User: The target is TBCC domain-containing protein 1 (tbccd1) from Danio rerio, possibly a single domain of it: PPGSRLVLMSQVCKQTLAKDSEKLNDVNIKLHRCSEAFIYLLSPLWSVTLDKCRNSTLVLGPVRTSVHIQSCENVRVVCVAGRLTIGGSFNCTIHSLTPTRPLLLPGNASLTLGPFHTQYPTLEDHMASAGLAVVPNLWNQPLLFGV

The starting design is an antibody Fv: VH: QVQLVQSGAEVKKPGASVKVSCKASGYTFTRYAMNWMRQAPGQGLEWMGWISPIFGTTRYADKFQGRVTFTLDTSISTAYMELSRLRSDDTAVYYCARDYGFTWEFDYWGQGTLVTVSS VL: DVVMTQSPLSLPVTLGQPASISCRSSQSLVHSDGKTYLHWYLQKPGQSPQLLIYKVSNRDSGVPDRFSGSGSGTDFTLKISRVEAEDVGVYYCMQGTYYPYTFGQGTKLEIK

Modelled complex:
Amino acid sequence: PPGSRLVLMSQVCKQTLAKDSEKLNDVNIKLHRCSEAFIYLLSPLWSVTLDKCRNSTLVLGPVRTSVHIQSCENVRVVCVAGRLTIGGSFNCTIHSLTPTRPLLLPGNASLTLGPFHTQYPTLEDHMASAGLAVVPNLWNQPLLFGV
Amino acid sequence: QVQLVQSGAEVKKPGASVKVSCKASGYTFTRYAMNWMRQAPGQGLEWMGWISPIFGTTRYADKFQGRVTFTLDTSISTAYMELSRLRSDDTAVYYCARDYGFTWEFDYWGQGTLVTVSS
Amino acid sequence: DVVMTQSPLSLPVTLGQPASISCRSSQSLVHSDGKTYLHWYLQKPGQSPQLLIYKVSNRDSGVPDRFSGSGSGTDFTLKISRVEAEDVGVYYCMQGTYYPYTFGQGTKLEIK
């Protein structure tokens, strides 16, 4: 069933990890302590959490529910997501298409937000599959929470 | 039929820049990354980095960081490598090669471009 | 950086005889996805390199079955069961598991 599986990708270091398998469809992804990595997950996903990743680039297929970025440093993320939350992160760049206001929690510094501008052959099908076809993009309207 | 055709040989002075083109045909350009390698005369192969058409994402070998720039023009299926502040030890044949999926298998290579740096 | 060490660096072989080239990496080439990104290329005289074997043991399209690859972890071998004149050139192993991606020094195969 959608959203019932968790895939943990821990300590991917100095590698490029690319997945576009239908086995990742509607899976929850946790990326933990990845460093100096390029990670491409080009499937429609249920949720994604980045925790304690550094010096890495992530390119995600559409994420039905949420992308959470916490405690990351020098990370670039490209995503389409239902919701986007960022906390405790330094010198990170997020290019997104999201129909909700990005939520910025305490502890961030030197964040750059930008619009999603990416294409791959099955992107439109994946966006439809994730319920994110034809939605407004609120990337530039972040909501600050806390001090 | 997959083909990678590179620009012609170049002679440069130290301190100059060179830009090598690599025109692709016979495949969907936007589905493969382009890698750049070089080979100094009588020496082995050295990986310089790659560029992915999906986002223009680049990875440069640390040795070249700050001196090399990879770009793409997807409208003409062409990749470019520009190397600046040339030194005599940059004399080499420069190759483009496509990346077979995300496996870093270089299944087709350009013919090579000789760049000679001499004072 | 992962250092790739080939032996021998020069390999004179009589036509029709087998040849074997060793490649050793300074650390395991097993990727976090469980695959091993060790590849072999052949550069014939005056030509660009061409892919021969990918991911340890898989022959690229059009590569004769006299070529085979094997190994795991840090130790890899390319074998040619019967060397032919067209096999002359420099053979390189290459790892694509860890950046920066690195090549061995090359093994020059010659007919003696």
């Amino acid at each position: 069933p959608p959203g019932s599986r968790l895939v943990l990708m821990s300590q991917v270091c100095k590698q490029t990890l690319a997945k576009d398998s239908e086995k990742l469809n509607d899976v929850n992804i946790k990326l933990h302590r990845c460093s100096e990595a390029f990670i491409y997950l080009l499937s429609p996903l249920w949720s994604v959490t980045l925790d304690k990743c550094r010096n890495s680039t992530l390119v995600l297929g559409p994420v039905r529910t949420s992308v959470h970025i916490q405690s990351c440093e020098n990370v670039r993320v490209v995503c389409v997501a239902g919701r986007l939350t960022i906390g405790g992160s330094f010198n990170c760049t997020i290019h997104s298409l999201t129909p909700t206001r990005p939520l910025l929690l305490p502890g961030n510094a030197s964040l750059t937000l930008g619009p999603f501008h990416t294409q791959y052959p099955t992107l439109e099908d994946h966006m439809a599959s994730a319920g994110l076809a034809v939605v407004p993009n609120l990337w530039n309207q972040p909501l600050l929470f806390g001090v | 039929q997959v083909q990678l055709v590179q620009s012609g040989a170049e002679v440069k002075k130290p301190g100059a820049s060179v830009k090598v083109s690599c025109k692709a045909s016979g495949y969907t350009f936007t589905r493969y990354a382009m890698n750049w390698m070089r080979q100094a005369p009588g020496q082995g192969l050295e990986w310089m980095g790659w560029i992915s058409p999906i986002f223009g994402t680049t990875r440069y070998a640390d040795k070249f960081q700050g001196r090399v720039t990879f770009t793409l023009d997807t409208s003409i299926s062409t990749a470019y490598m520009e190397l600046s502040r040339l030194r005599s030890d940059d004399t080499a044949v420069y190759y483009c090669a496509r990346d077979y999926g995300f496996t870093w298998e270089f299944d087709y290579w350009g013919q090579g471009t000789l760049v000679t740096v001499s004072s | 950086d992962v250092v790739m060490t080939q032996s021998p660096l020069s390999l004179p072989v009589t036509l029709g005889q087998p040849a074997s080239i060793s490649c050793r990496s300074s650390q395991s080439l097993v990727h976090s996805d469980g695959k091993t990104y060790l590849h072999w290329y052949l550069q014939k005289p005056g030509q660009s390199p061409q892919l021969l074997i990918y991911k340890v043991s898989n022959r690229d399209s059009g590569v004769p079955d006299r070529f085979s690859g094997s190994g795991s972890g840090t130790d890899f071998t390319l074998k040619i069961s019967r060397v032919e004149a067209e096999d002359v050139g420099v053979y390189y192993c290459m790892q694509g598991t860890y950046y920066p991606y690195t090549f061995g020094q090359g093994t020059k195969l010659e007919i003696k």

How does it sit on the target?

Advisor: Every structure and outcome here is computed, and none is measured. Numbering is sequential along each chain, with H: and L: marking the heavy and light chains and no prefix for the target.

In CDR-H2, H:W50 rests against F38 and Y40, H:R59 against F38, and H:F55 against V59, V78 and T118. CDR-H3 places H:F102 on A18 and Y40 and H:W104 on T16, while H:R31 in CDR-H1 meets P121.

The light chain follows the stretch from K14 to L17, where a loop becomes a strand. L:H31 lies over Q15 and L17 and hydrogen-bonds to the T16 backbone. Further hydrogen bonds join L:S32 to Q15, L:Y101 to T16, and the backbones of L:Y99 and K14.

User: What does H:R31V+H:T58K+H:W104L do?

Advisor: It comes out about level in the prediction, so the starting design remains the current lead. H:V31 still meets P121, and H:K58 only grazes F38, as threonine does. The smaller H:L104 loses the tryptophan's contact with T16, and H:F102 leaves A18. New contacts may compensate: H:I54 reaches Q119, and the H:G56 backbone hydrogen-bonds to R76.

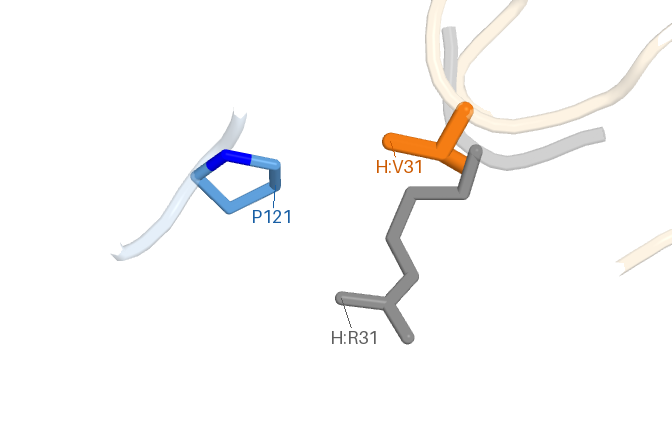
H:R31V is shown beside P121, with the old side chain gray, the new one orange and the target blue. Throughout, dashed lines are the polar contacts of just the one model drawn; only those that persist from model to model count as bonds in the text.

User: And H:S52M+H:I54L+L:H31Q+L:Y99H?

Advisor: This mutant falls behind and is dropped. It has no reliably predicted placement, so its contacts are unknown. In the current lead, H:S52 and H:I54 only skim the target, whereas L:H31 and L:Y99 hold the K14 to L17 stretch. Replacing those rings may disturb that fit, but no mutation is isolated.

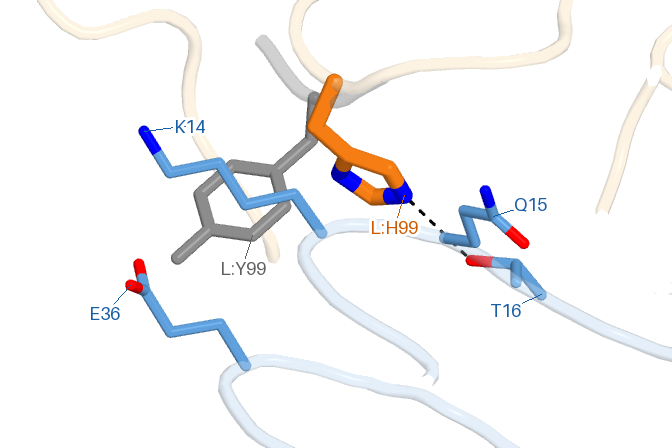
L:Y99H is shown with K14, Q15, T16 and E36.

User: How about H:A33Y+H:T58E+H:R59K+H:T103K?

Advisor: It comes out ahead in the prediction and becomes the current lead. In CDR-H1, H:Y33 hydrogen-bonds to Y40, which the short alanine side chain cannot do, and H:F102 gains contact with L42. H:K59 lies against F38 like the arginine, as both offer a long hydrocarbon stem. H:E58 stays marginal at F38, and H:K103, like threonine, makes no lasting contact. The credit belongs to the set.

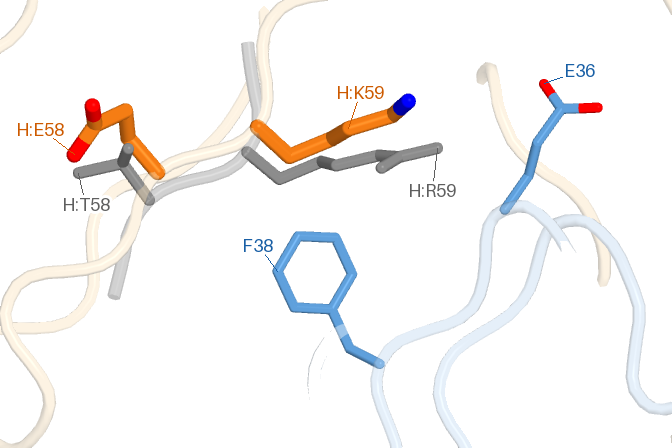
H:R59K and H:T58E appear with E36 and F38.

User: What happens with H:E105Y in CDR-H3?

Advisor: The prediction is essentially unchanged, and the glutamate stays. Neither side chain holds onto the target. L42 merely changes partner, from H:F102 to H:F55.

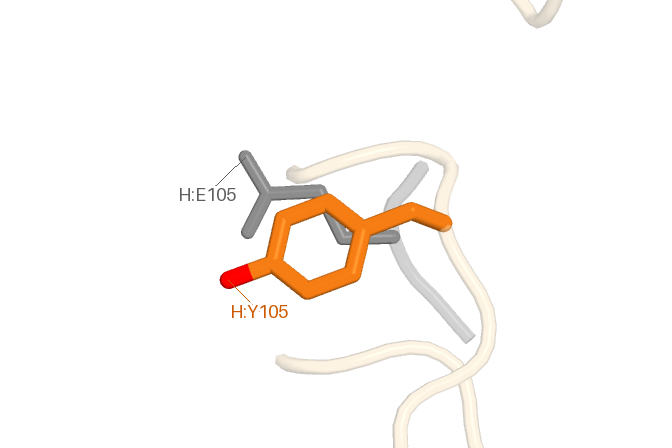
H:E105Y is shown with no target residue near enough to draw.

User: And H:Y33V+H:S52N?

Advisor: It roughly ties with the current lead and is not kept. Valine gives up the hydrogen bond to Y40, while H:N52 in CDR-H2 makes one that serine does not. The amide may be standing in for the tyrosine hydroxyl, or the bond may matter little.

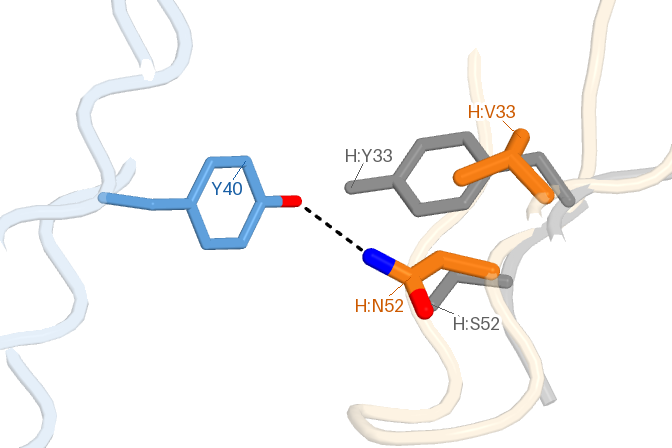
H:Y33V and H:S52N appear with Y40.

User: What about H:Y33V+H:D62K?

Advisor: This pair comes out ahead and is carried forward. H:V33 again loses the bond to Y40, so that bond appears dispensable. The framework residue H:K62, like the aspartate, has no steady contact, while H:F102 trades L42 for T16. These contacts do not clearly explain the gain.

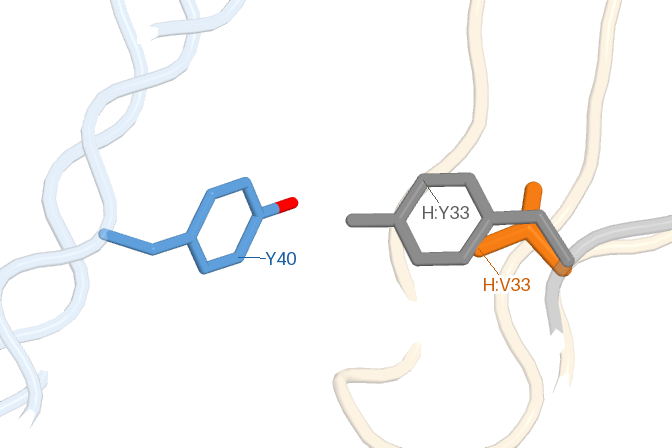
H:Y33V is shown beside Y40.

User: How does H:G101K fare in CDR-H3?

Advisor: It lands far behind in the prediction, so glycine stays. H:G101 just brushes A18, and the mutant cannot be placed on the target with confidence. There may be no room for a long, charged side chain, or the loop may need a backbone shape that glycine adopts most easily.

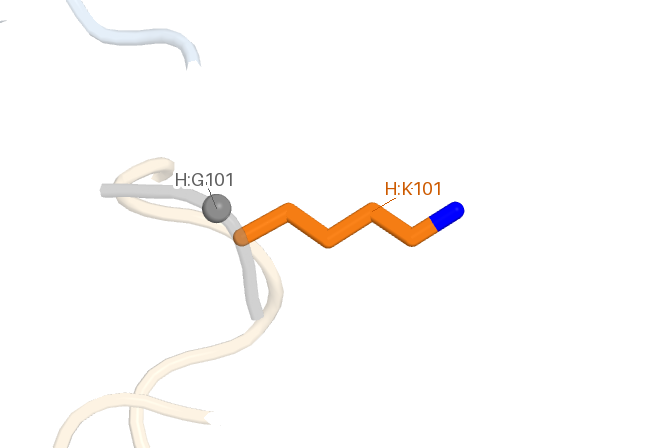
H:G101K is shown with the old binder laid onto the new pose and no target residue close enough to draw.

User: And H:T30S+H:G56D?

Advisor: The result is about even, leaving the current lead in place. Neither position, in CDR-H1 and CDR-H2 respectively, steadily engages the target before or after.

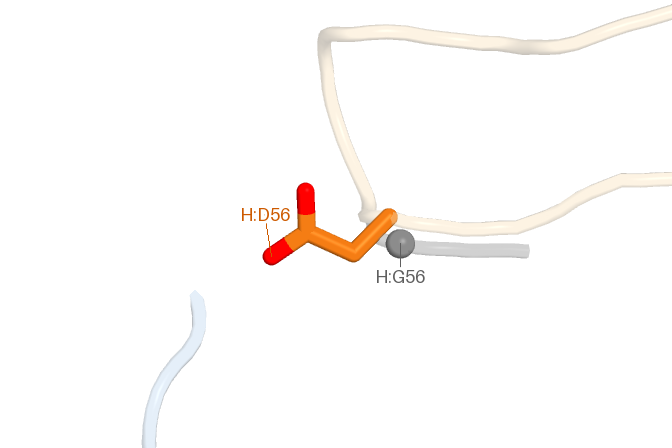
H:G56D appears with no target residue in drawing range.

User: What does H:T30S do alone?

Advisor: It also comes out level and is set aside. The residue stays off the target with or without its methyl group. Elsewhere, H:I54 gains Q119, H:F102 exchanges T16 for D20 and L42, and L:Y99 loses F38. Such contacts can evidently shift without changing the outcome.

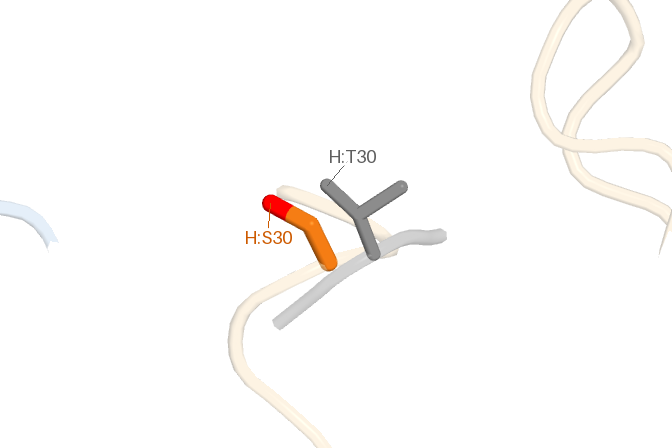
H:T30S is shown with no target residue close enough to include.

User: What about H:V33A+H:K62D+H:E105Y?

Advisor: The prediction puts it behind, and it is not kept. None of these positions has a lasting contact in either form, though H:F102 loses T16. Since H:E105Y alone is neutral in an earlier background, the reversions are the likelier cause, but the contacts offer little explanation.

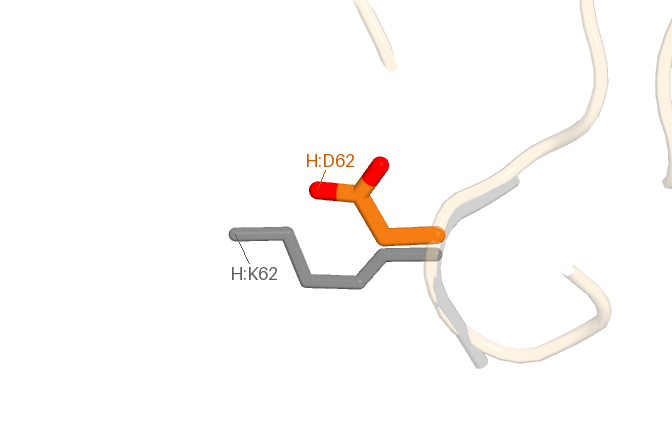
H:K62D appears without any target residue near enough to draw.

User: And L:D33E+L:Y101N?

Advisor: It makes little difference, so the current lead stands. In CDR-L1, the longer L:E33 keeps the negative charge and still only skims L17 and K19. In CDR-L3, L:N101 loses the tyrosine's faint contact with T16, while L:Y99 gains packing against T16 and loses F38. Both mutated positions look peripheral in this background.

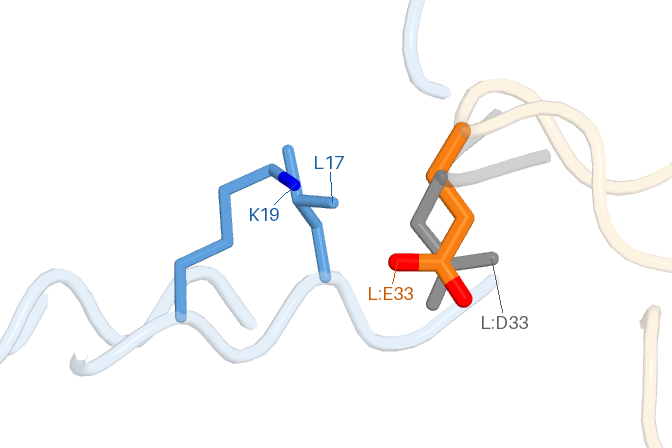
L:D33E is shown with L17 and K19.

User: How does H:G56D+H:K62Q do?

Advisor: It edges slightly ahead and becomes the current lead. Unlike glycine, H:D56 just reaches R76, whose positive charge suits a carboxylate. H:Q62 stays off the target, as lysine does. Because H:G56D brings no gain alongside H:T30S, the small benefit may depend on removing the lysine too.

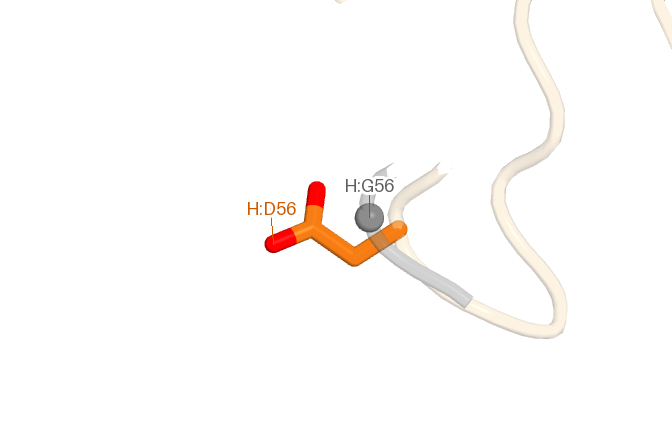
H:G56D is pictured with no target residue close enough to draw.

User: And H:M34I+H:Q62D?

Advisor: This mutant comes out slightly ahead in the prediction, and both mutations are kept. In CDR-H1, H:I34 has no steady target contact, nor does the methionine. This position usually points into the antibody core, so a branched side chain might support the loop from beneath. H:D62 now sits near E36, a pairing of like charges that does not explain a gain.

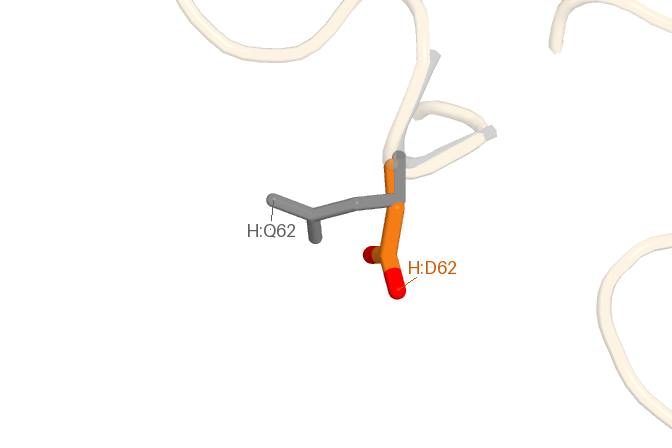
H:Q62D is shown with no target residue in drawing range.

User: What about H:T30S+H:I34M+H:D62Q?

Advisor: It slips slightly behind, and the current lead holds. None of the new residues engages the target. Glutamine removes the like-charge pairing with E36, yet the set still loses ground, consistent with undoing the preceding small gain.

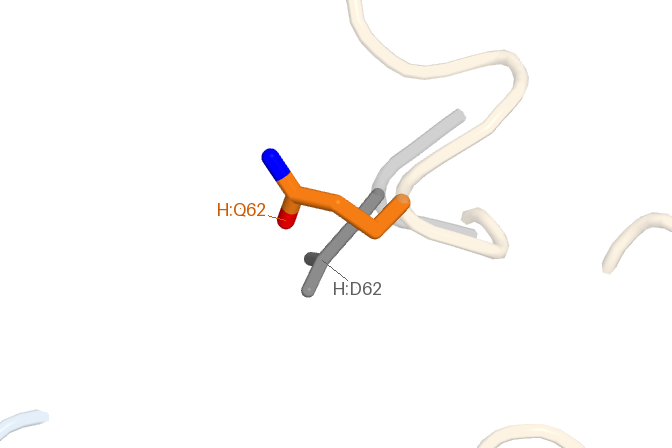
H:D62Q appears with no target residue near enough to include.

User: And H:I34M+H:D56G+H:K103R?

Advisor: This one comes out behind and is discarded. In the current lead, the H:D56 backbone hydrogen-bonds to R76, and H:G56 loses that bond. The other positions stay off the target. Aspartate may help position the backbone, although glycine makes such a bond in the first mutant, and the accompanying mutations could share the blame.

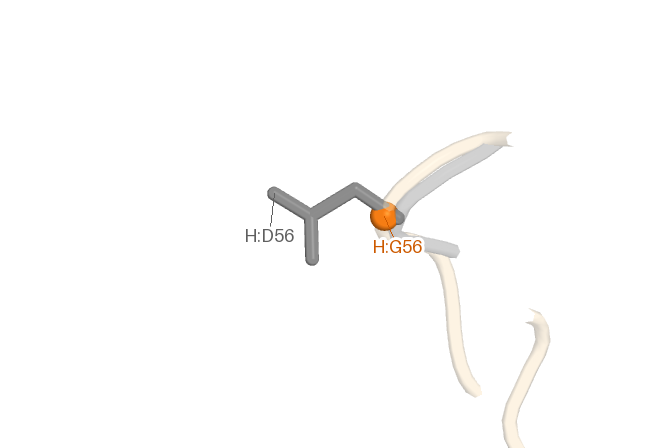
H:D56G is pictured without any target residue close enough to draw.

User: How does H:T30S+H:R31K+H:I34M compare?

Advisor: It trails the current lead, so none of these CDR-H1 mutations is kept. H:S30 and H:K31 newly graze P121, while H:M34 stays out of contact. H:F55 gains T118, packing against T16 passes from H:F102 to L:Y99, and H:D62 is no longer near E36. These mixed shifts point to no single cause.

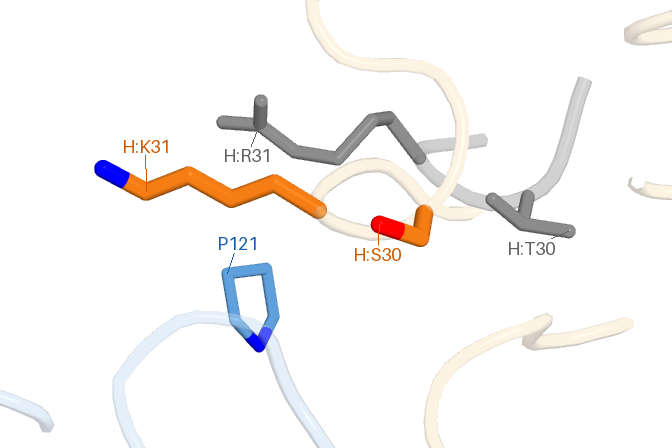
H:R31K and H:T30S are shown with P121.

User: And H:T30S+H:I34M+H:Y100W?

Advisor: The prediction places it slightly behind, and the current lead stays. None of these positions steadily contacts the target before or after, even with the larger ring in CDR-H3. H:D62 leaves E36, which does not explain a loss. Every mutant restoring H:M34 falls behind, suggesting that isoleucine helps, though that change is never tested alone.

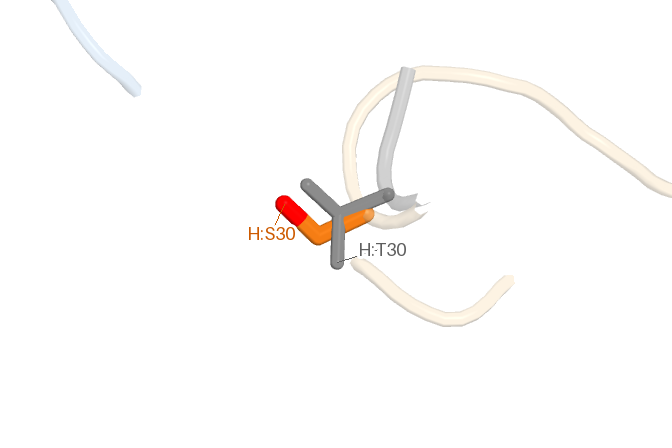
H:T30S appears with no target residue within drawing range.

User: Which design is best overall?

Advisor: The one carrying H:A33V+H:M34I+H:G56D+H:T58E+H:R59K+H:T103K, with the light chain unchanged. It comes out far ahead of the start in the prediction, and its interface is modelled with confidence.

Its sequences are: VH: QVQLVQSGAEVKKPGASVKVSCKASGYTFTRYVINWMRQAPGQGLEWMGWISPIFDTEKYADKFQGRVTFTLDTSISTAYMELSRLRSDDTAVYYCARDYGFKWEFDYWGQGTLVTVSS VL: DVVMTQSPLSLPVTLGQPASISCRSSQSLVHSDGKTYLHWYLQKPGQSPQLLIYKVSNRDSGVPDRFSGSGSGTDFTLKISRVEAEDVGVYYCMQGTYYPYTFGQGTKLEIK

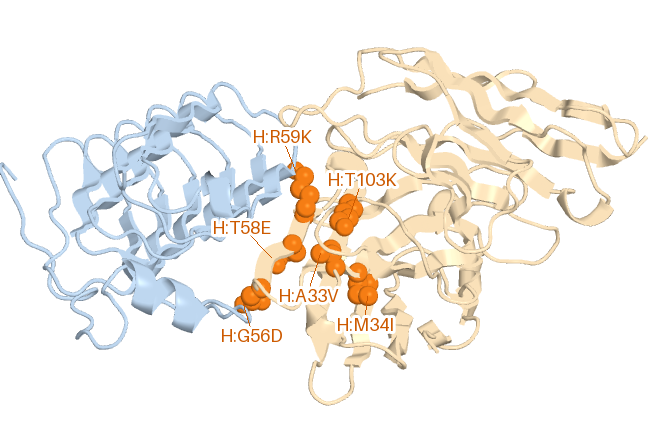
The whole final complex shows the target in pale blue, the binder in pale orange and the side chains that differ from the start as orange spheres.

User: What does this target want from a binder?

Advisor: The predictions favor aromatic side chains over its largely hydrophobic strand surface: H:W50 on F38, H:F55 among Y40, L42, V59 and Y120, H:F102 on T16 and Y40, and H:W104 on T16. Around them, the long H:K59 lies against F38, the H:T57 hydroxyl suits a hydrogen bond to Y40, and the H:D56 backbone bonds to R76.

Along K14 to L17, they favor hydrogen bonding, supplied by L:H31, L:S32, the L:T97 backbone and L:Y99, with the histidine and tyrosine rings also packing against the target.

Away from direct contact, they lean toward the branched H:V33 and H:I34, though that evidence comes only from combined mutations. They argue against replacing L:H31 and L:Y99 together with H:S52 and H:I54, and most clearly against lysine in place of H:G101.